# Substitutions in a minibinder against TsaE

The target was the tRNA threonylcarbamoyladenosine biosynthesis protein TsaE from Pseudomonadota.

Target sequence: MAEPAGLILPDAAATERFGRQCAMALLATRPEGLIVYLEGELGAGKTTLVRGLLAGLGHTGRVPSPTYTLVEPYALADRVIQHVDLYRLRDPRELEEIGLVEALSGGVIGLIEWPGQGAGYLPEADLVLRLELAAQGPGRVVSWEARSAAGQALCRLFGPQAEGSQGGQPVTTGR

Starting minibinder: LADPELERLYEEFEEAHEEYARLNEERERGGSEEVDREVRRVMKRMFRLARLIQERMFELLAEAARQ

Here is the predicted structure of the unmutated complex.
Amino acid sequence: MAEPAGLILPDAAATERFGRQCAMALLATRPEGLIVYLEGELGAGKTTLVRGLLAGLGHTGRVPSPTYTLVEPYALADRVIQHVDLYRLRDPRELEEIGLVEALSGGVIGLIEWPGQGAGYLPEADLVLRLELAAQGPGRVVSWEARSAAGQALCRLFGPQAEGSQGGQPVTTGR
Amino acid sequence: LADPELERLYEEFEEAHEEYARLNEERERGGSEEVDREVRRVMKRMFRLARLIQERMFELLAEAARQ
Repeated sequence: MAEPAGLILPDAAATERFGRQCAMALLATRPEGLIVYLEGELGAGKTTLVRGLLAGLGHTGRVPSPTYTLVEPYALADRVIQHVDLYRLRDPRELEEIGLVEALSGGVIGLIEWPGQGAGYLPEADLVLRLELAAQGPGRVVSWEARSAAGQALCRLFGPQAEGSQGGQPVTTGR
Repeated sequence: LADPELERLYEEFEEAHEEYARLNEERERGGSEEVDREVRRVMKRMFRLARLIQERMFELLAEAARQ
């Protein structure tokens, strides 16, 4: 299979701008619904990316810490976004009991941090975004894998065009 | 535009979120079966509220589309 595409994100502002690019892609492609897995270690920038995405859709308030964000619903740009953080999930089978799958259906954009904690009990992802520390320097590398036609349509819009002066360069999945 | 039902649902959700955060702190300090049960109860409430917010939003969007 083709390797995932990626971009170098030199700082937190670049991570937030990539989130805004995701927002613009959502506005341009208008998927019926979408499930996005956000992978990466603690501190890799997953919530910073989400903050940029929500801001790109018009959100102006706080985006709570991932430690305390089980689910946060957002009503933005004629869409419903459910931001889910499974970091503290103890048993993935709990997801069936607590109604997560239902909350992520019906035309919702689901953004799931720590999806590995819910393995076997989550809806299938349309798109996987992975944030990793850059091999050298303080930045991050974001890479992506589309797993559906909707995910593919979104990720075709990712790339170095996000800001005129920044150079989000394509990379293969690092390290 | 403001929607009173949606505002009320978001207020209830904030209360549930604060309870969830407090219970998780208690669980990390050496919880109990009772604390674990209370965490699950609040998780169910949060997802139920998230669905109610979703349903209300779709009603409002459908109403706007008829304009």

All structures and outcomes described here were computed, and none was measured in an experiment.

## F13Y

With F13Y in place, the binder was predicted to roughly match its parent, the starting design. In helix 1, F13 had rested against target V71 and P73. Tyrosine kept the V71 contact and added a hydrogen bond to that residue's backbone, but left P73. Gain and loss may have cancelled, and F13 stayed.

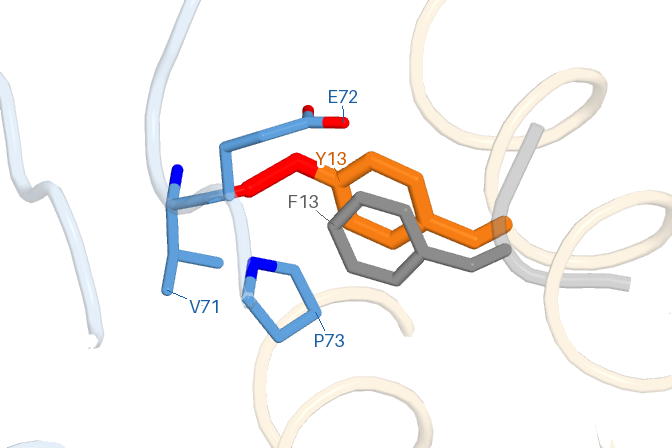
F13Y beside target V71, E72 and P73, with the old side chain in gray, the new one in orange and target residues in blue. Dashes in these pictures mark polar contacts in a single prediction; the text goes by what most predictions agree on, which may be fewer bonds.

## M43I

Taken on its own, M43I appeared to disfavor binding in the model. M43, in helix 2, had reached a hydrophobic cluster of target L70, L89 and I98. The candidate could not be placed reliably and was dropped. Isoleucine is also nonpolar, so its shorter, branched shape may have been the problem.

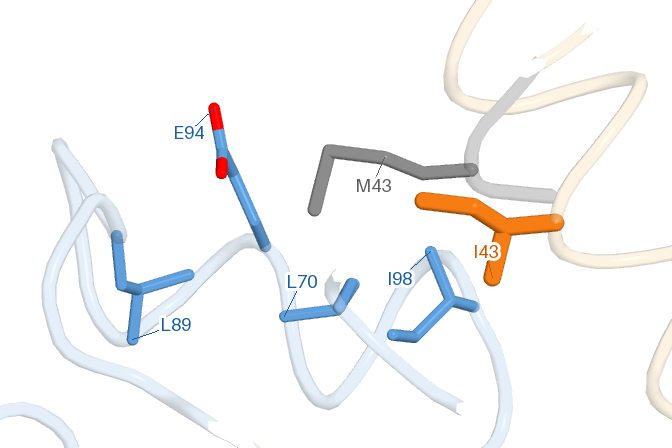
M43I among target L70, L89, E94 and I98.

## Y20M+E28A+M43A

The Y20M+E28A+M43A variant showed reduced predicted binding and was set aside. In the parent, Y20 and M43 met target L70 from separate helices, while E28 formed a salt bridge with target R88. Removing a ring, a charge and most of a nonpolar side chain left no dependable bound structure, and the effects could not be separated.

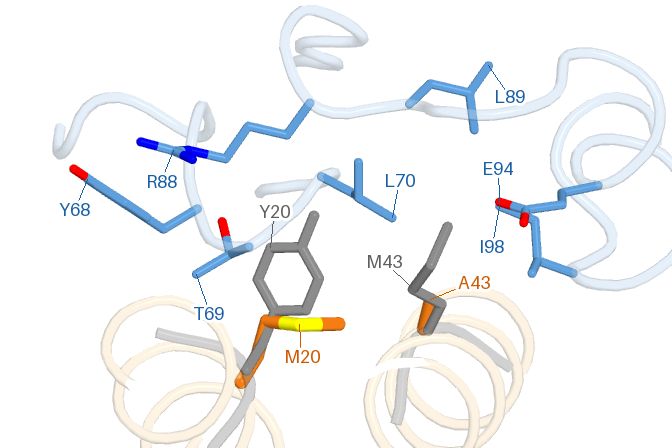
M43A and Y20M with nearby target residues, including L70, R88, L89 and I98.

## N24F+R40L+F47K

Relative to the parent, N24F+R40L+F47K was predicted to disfavor complex formation, and it was not kept. Binder N24 had touched target R88, and binder R40 target E94. F47, in helix 2, had occupied a nonpolar patch including target L70, V71, I98 and L100. Burying lysine there would plausibly be costly, but the candidate's placement was uncertain and no substitution was isolated.

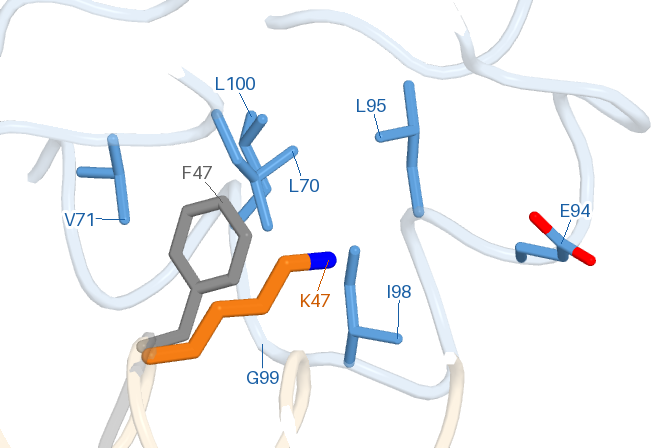
F47K overlaid on the parent's pose, near target L70, V71, I98 and L100.

## F13L

With F13L included, the binder was expected to outbind the parent by a wide margin. Leucine kept the contact with target P73 and gave up V71. Binder H17 gained a hydrogen bond to the V71 backbone, and binder F58 reached target V108. Unlike either aromatic residue, the smaller leucine may have let the helices settle more favorably. This candidate became the parent.

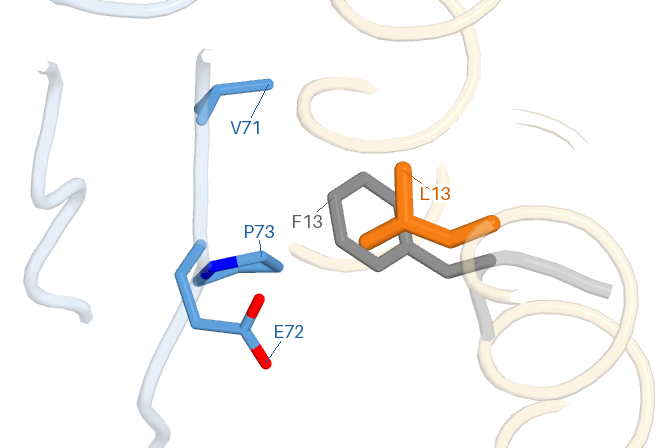
F13L beside target V71, E72 and P73.

## F47Y

Edited by F47Y, the binder was predicted to bind far less strongly. Tyrosine still met target L70, V71, I98 and L100, but lost V84, G99 and A103. The only addition was a hydroxyl, which suggested that this hydrophobic site had little room or little tolerance for a polar group. F47 was retained.

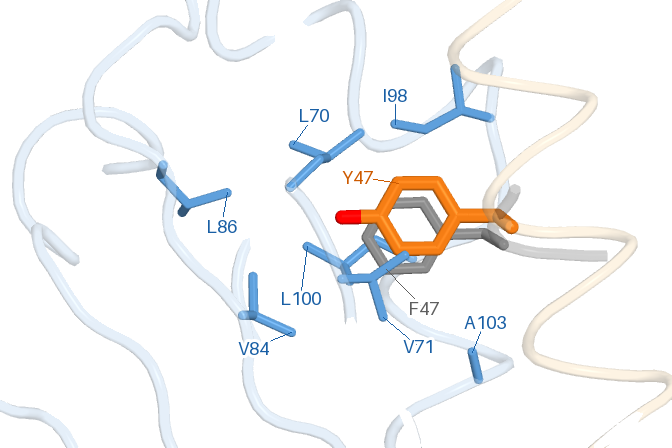
F47Y among target L70, V71, V84, L86, I98, L100 and A103.

## H17Q+A50N+F58L

Carrying H17Q+A50N+F58L, the binder underperformed the parent in the prediction and went no further. Q17 kept histidine's hydrogen bond to the target V71 backbone but traded the one to T69 for one to E72. In helix 2, N50 hydrogen-bonded to target Q82, as alanine's backbone had, and L58 held target V80 but lost V108. Binder M57 gained target P73, while binder K44 and F47 lost contacts. Poorer packing overall may have outweighed the gains.

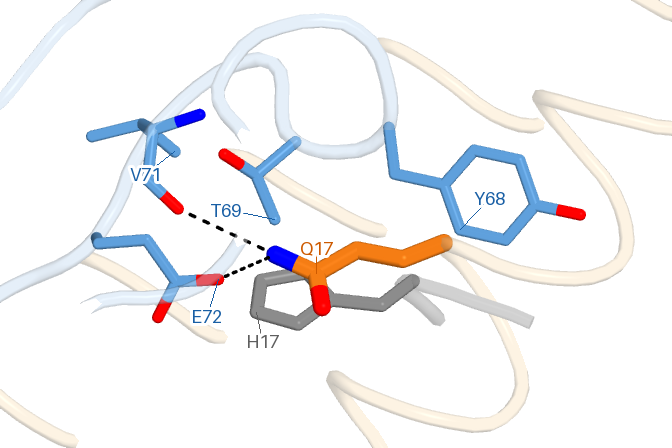
H17Q beside target Y68, T69, V71 and E72.

## E28H+D36T+L61M

Taken together, E28H+D36T+L61M appeared to weaken modelled binding, so the parent stood. H28 lay against target R88 without glutamate's salt bridge. Binder position 36 grazed target E94 instead of R90, and M61 touched target D78 as leucine had. A hydrogen bond to the R88 backbone passed from binder R27 to N24, and binder F58 left target V108. The lost charge pair was one possible cause.

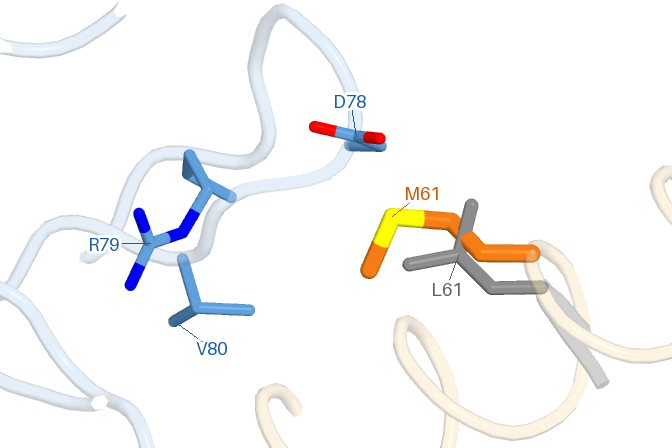
L61M beside target D78, R79 and V80.

## L61F

The L61F variant showed improved predicted binding. Toward the end of helix 2, leucine had reached only target loop residue D78, whereas phenylalanine also met A75 and R79 on the flanking strands. The broad ring probably covered this surface more fully. L61F joined F13L in the parent.

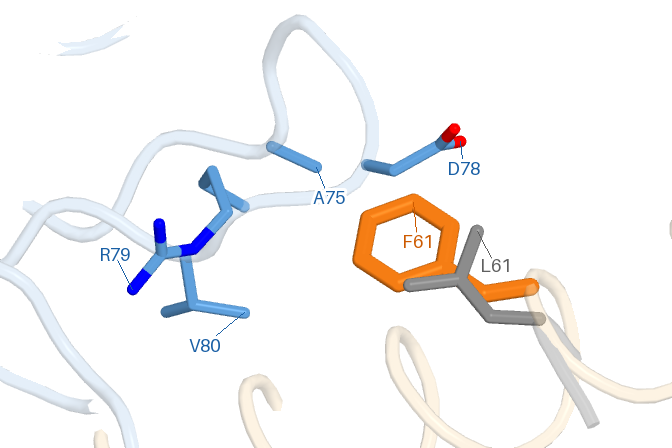
L61F beside target A75, D78, R79 and V80.

## H17Y+R27Y+D36N

Compared with the parent, H17Y+R27Y+D36N was computed to strongly disfavor complex formation and was discarded. Binder H17 had hydrogen-bonded to the target backbone at T69 and V71, and binder R27 at R88. In this parent, D36 also formed a salt bridge with target R90. No reliable pose emerged, so disruption of those hydrogen bonds by the tyrosines remained only a plausible explanation.

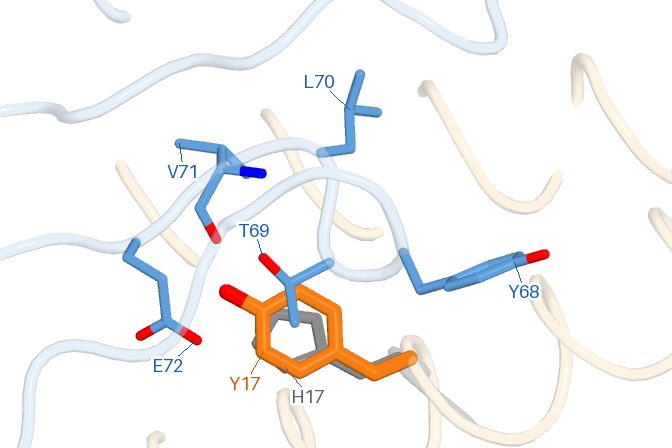
H17Y overlaid on the parent's pose, along target Y68 through E72.

## D36P

With D36P included, the binder was expected to track the parent closely. Proline lost the salt bridge to target R90 and made no lasting contact of its own, suggesting that the pair contributed little. Proline often disrupts helices, but may have been tolerated this early in helix 2. The parent kept D36.

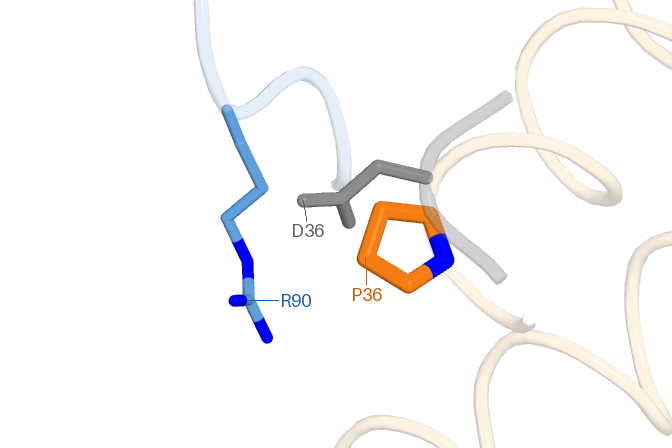
D36P near target R90.

## Y20K+M57I+F58D

After the substitutions Y20K+M57I+F58D, the binder was predicted to bind much more weakly. Binder Y20 had lain against target Y68, L70 and R88. Binder M57 and F58 had together covered target Y74, A75, V80 and V108. Replacing two packing rings with charges may have been costly, but there was no trustworthy complex to confirm it. The parent was unchanged.

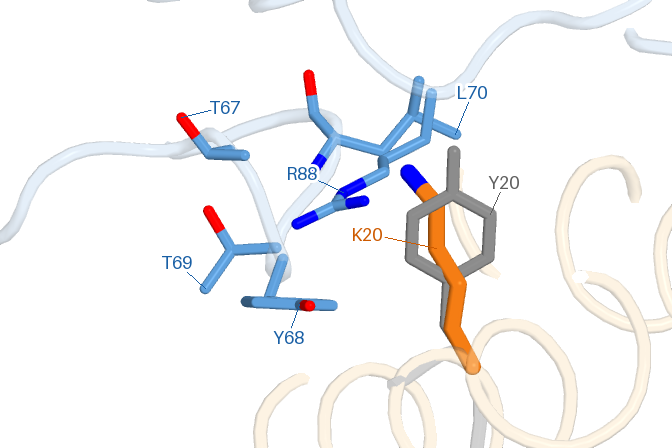
Y20K overlaid on the parent's pose, near target Y68, L70 and R88.

## F47Q

With F47Q in place, predicted binding fell far below the parent's. Glutamine stayed against target I98, G99 and L100 and hydrogen-bonded to the G99 backbone, but lost L70, V71, V84 and A103. Binder H17 also lost its bond to target T69. As with tyrosine, a more polar side chain seemed a poor replacement for phenylalanine, which was kept.

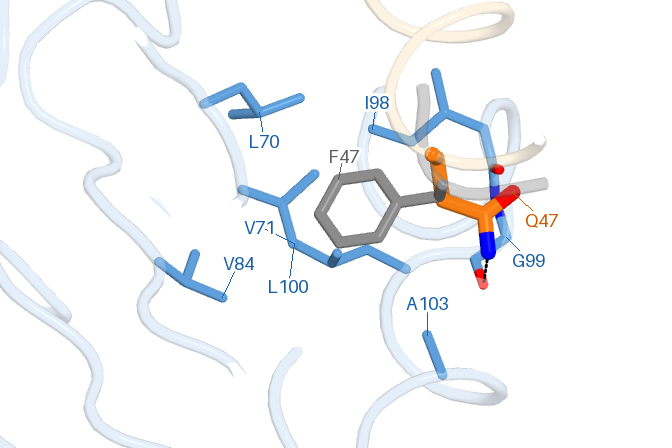
F47Q among target L70, V71, V84, I98, G99, L100 and A103.

## M43D

By itself, M43D appeared to sharply disfavor binding in the model and was rejected. Methionine had contacted target L70, L89, E94 and I98, while the aspartate candidate found no convincing position. A short carboxylate would probably suit neither the hydrophobic residues nor acidic E94. Like M43I, this pointed to a need for nonpolar reach.

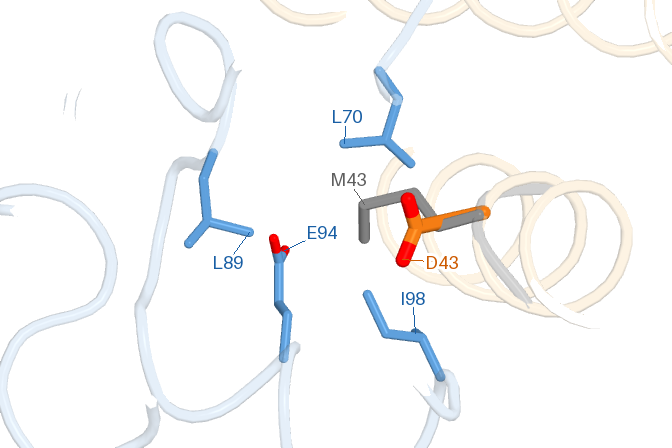
M43D overlaid on the parent's pose, near target L70, L89, E94 and I98.

## E28D+R51Y+M57I

The E28D+R51Y+M57I variant showed stronger predicted binding, and all three substitutions were carried forward. D28 preserved the salt bridge with target R88. In helix 2, Y51 kept target E102 but lost A103, and I57 kept target A75 and V80 but lost Y74. These contacts did not explain the gain, and no single substitution could be credited.

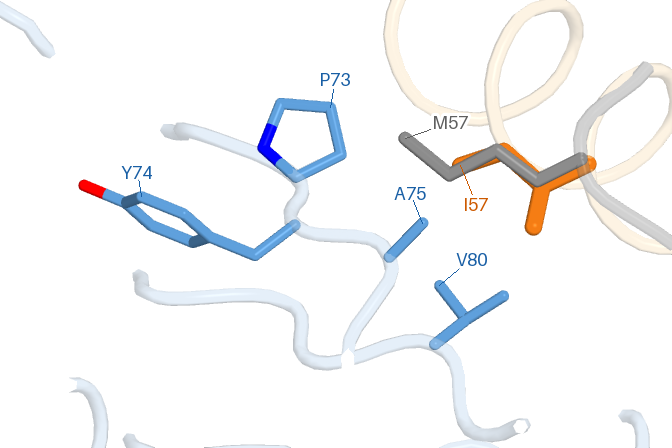
M57I beside target P73, Y74, A75 and V80.

## F13L+E28D+R51Y+M57I+L61F

This combination was the best overall, with predicted binding far better than that of the starting design and a confidently modelled interface.

Final sequence: LADPELERLYEELEEAHEEYARLNEERDRGGSEEVDREVRRVMKRMFRLAYLIQERIFELFAEAARQ

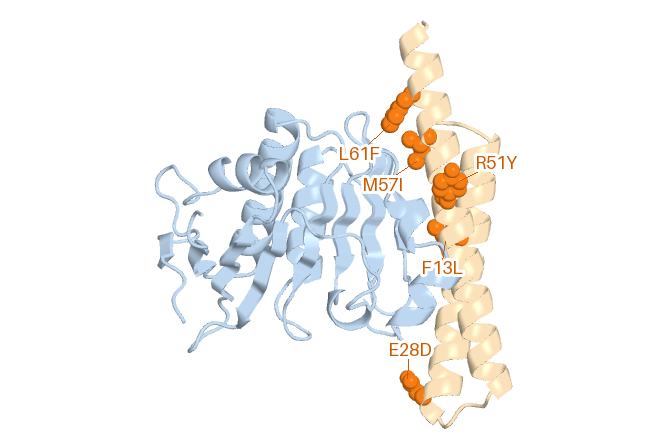
The final complex, with the target in pale blue, the binder in pale orange and side chains that differ from the start as orange spheres.

The predictions favored a hydrophobic center on binder helix 2, with phenylalanine at 47 and long, flexible methionine at 43 against target L70 and I98. Single substitutions also supported leucine over an aromatic residue at binder position 13, beside target P73, and phenylalanine at 61, beside target D78 and R79.

Less directly, the combined substitutions favored keeping binder H17 for hydrogen bonds to the target backbone, rings at 20 and 58, and an acidic residue at 28 facing target R88. Binder Y51 and I57 were favored only as a set with D28, while the salt bridge from position 36 looked dispensable. The changes the predictions most clearly argued against were added polarity at binder position 47 and a shorter side chain at 43, especially an acidic one.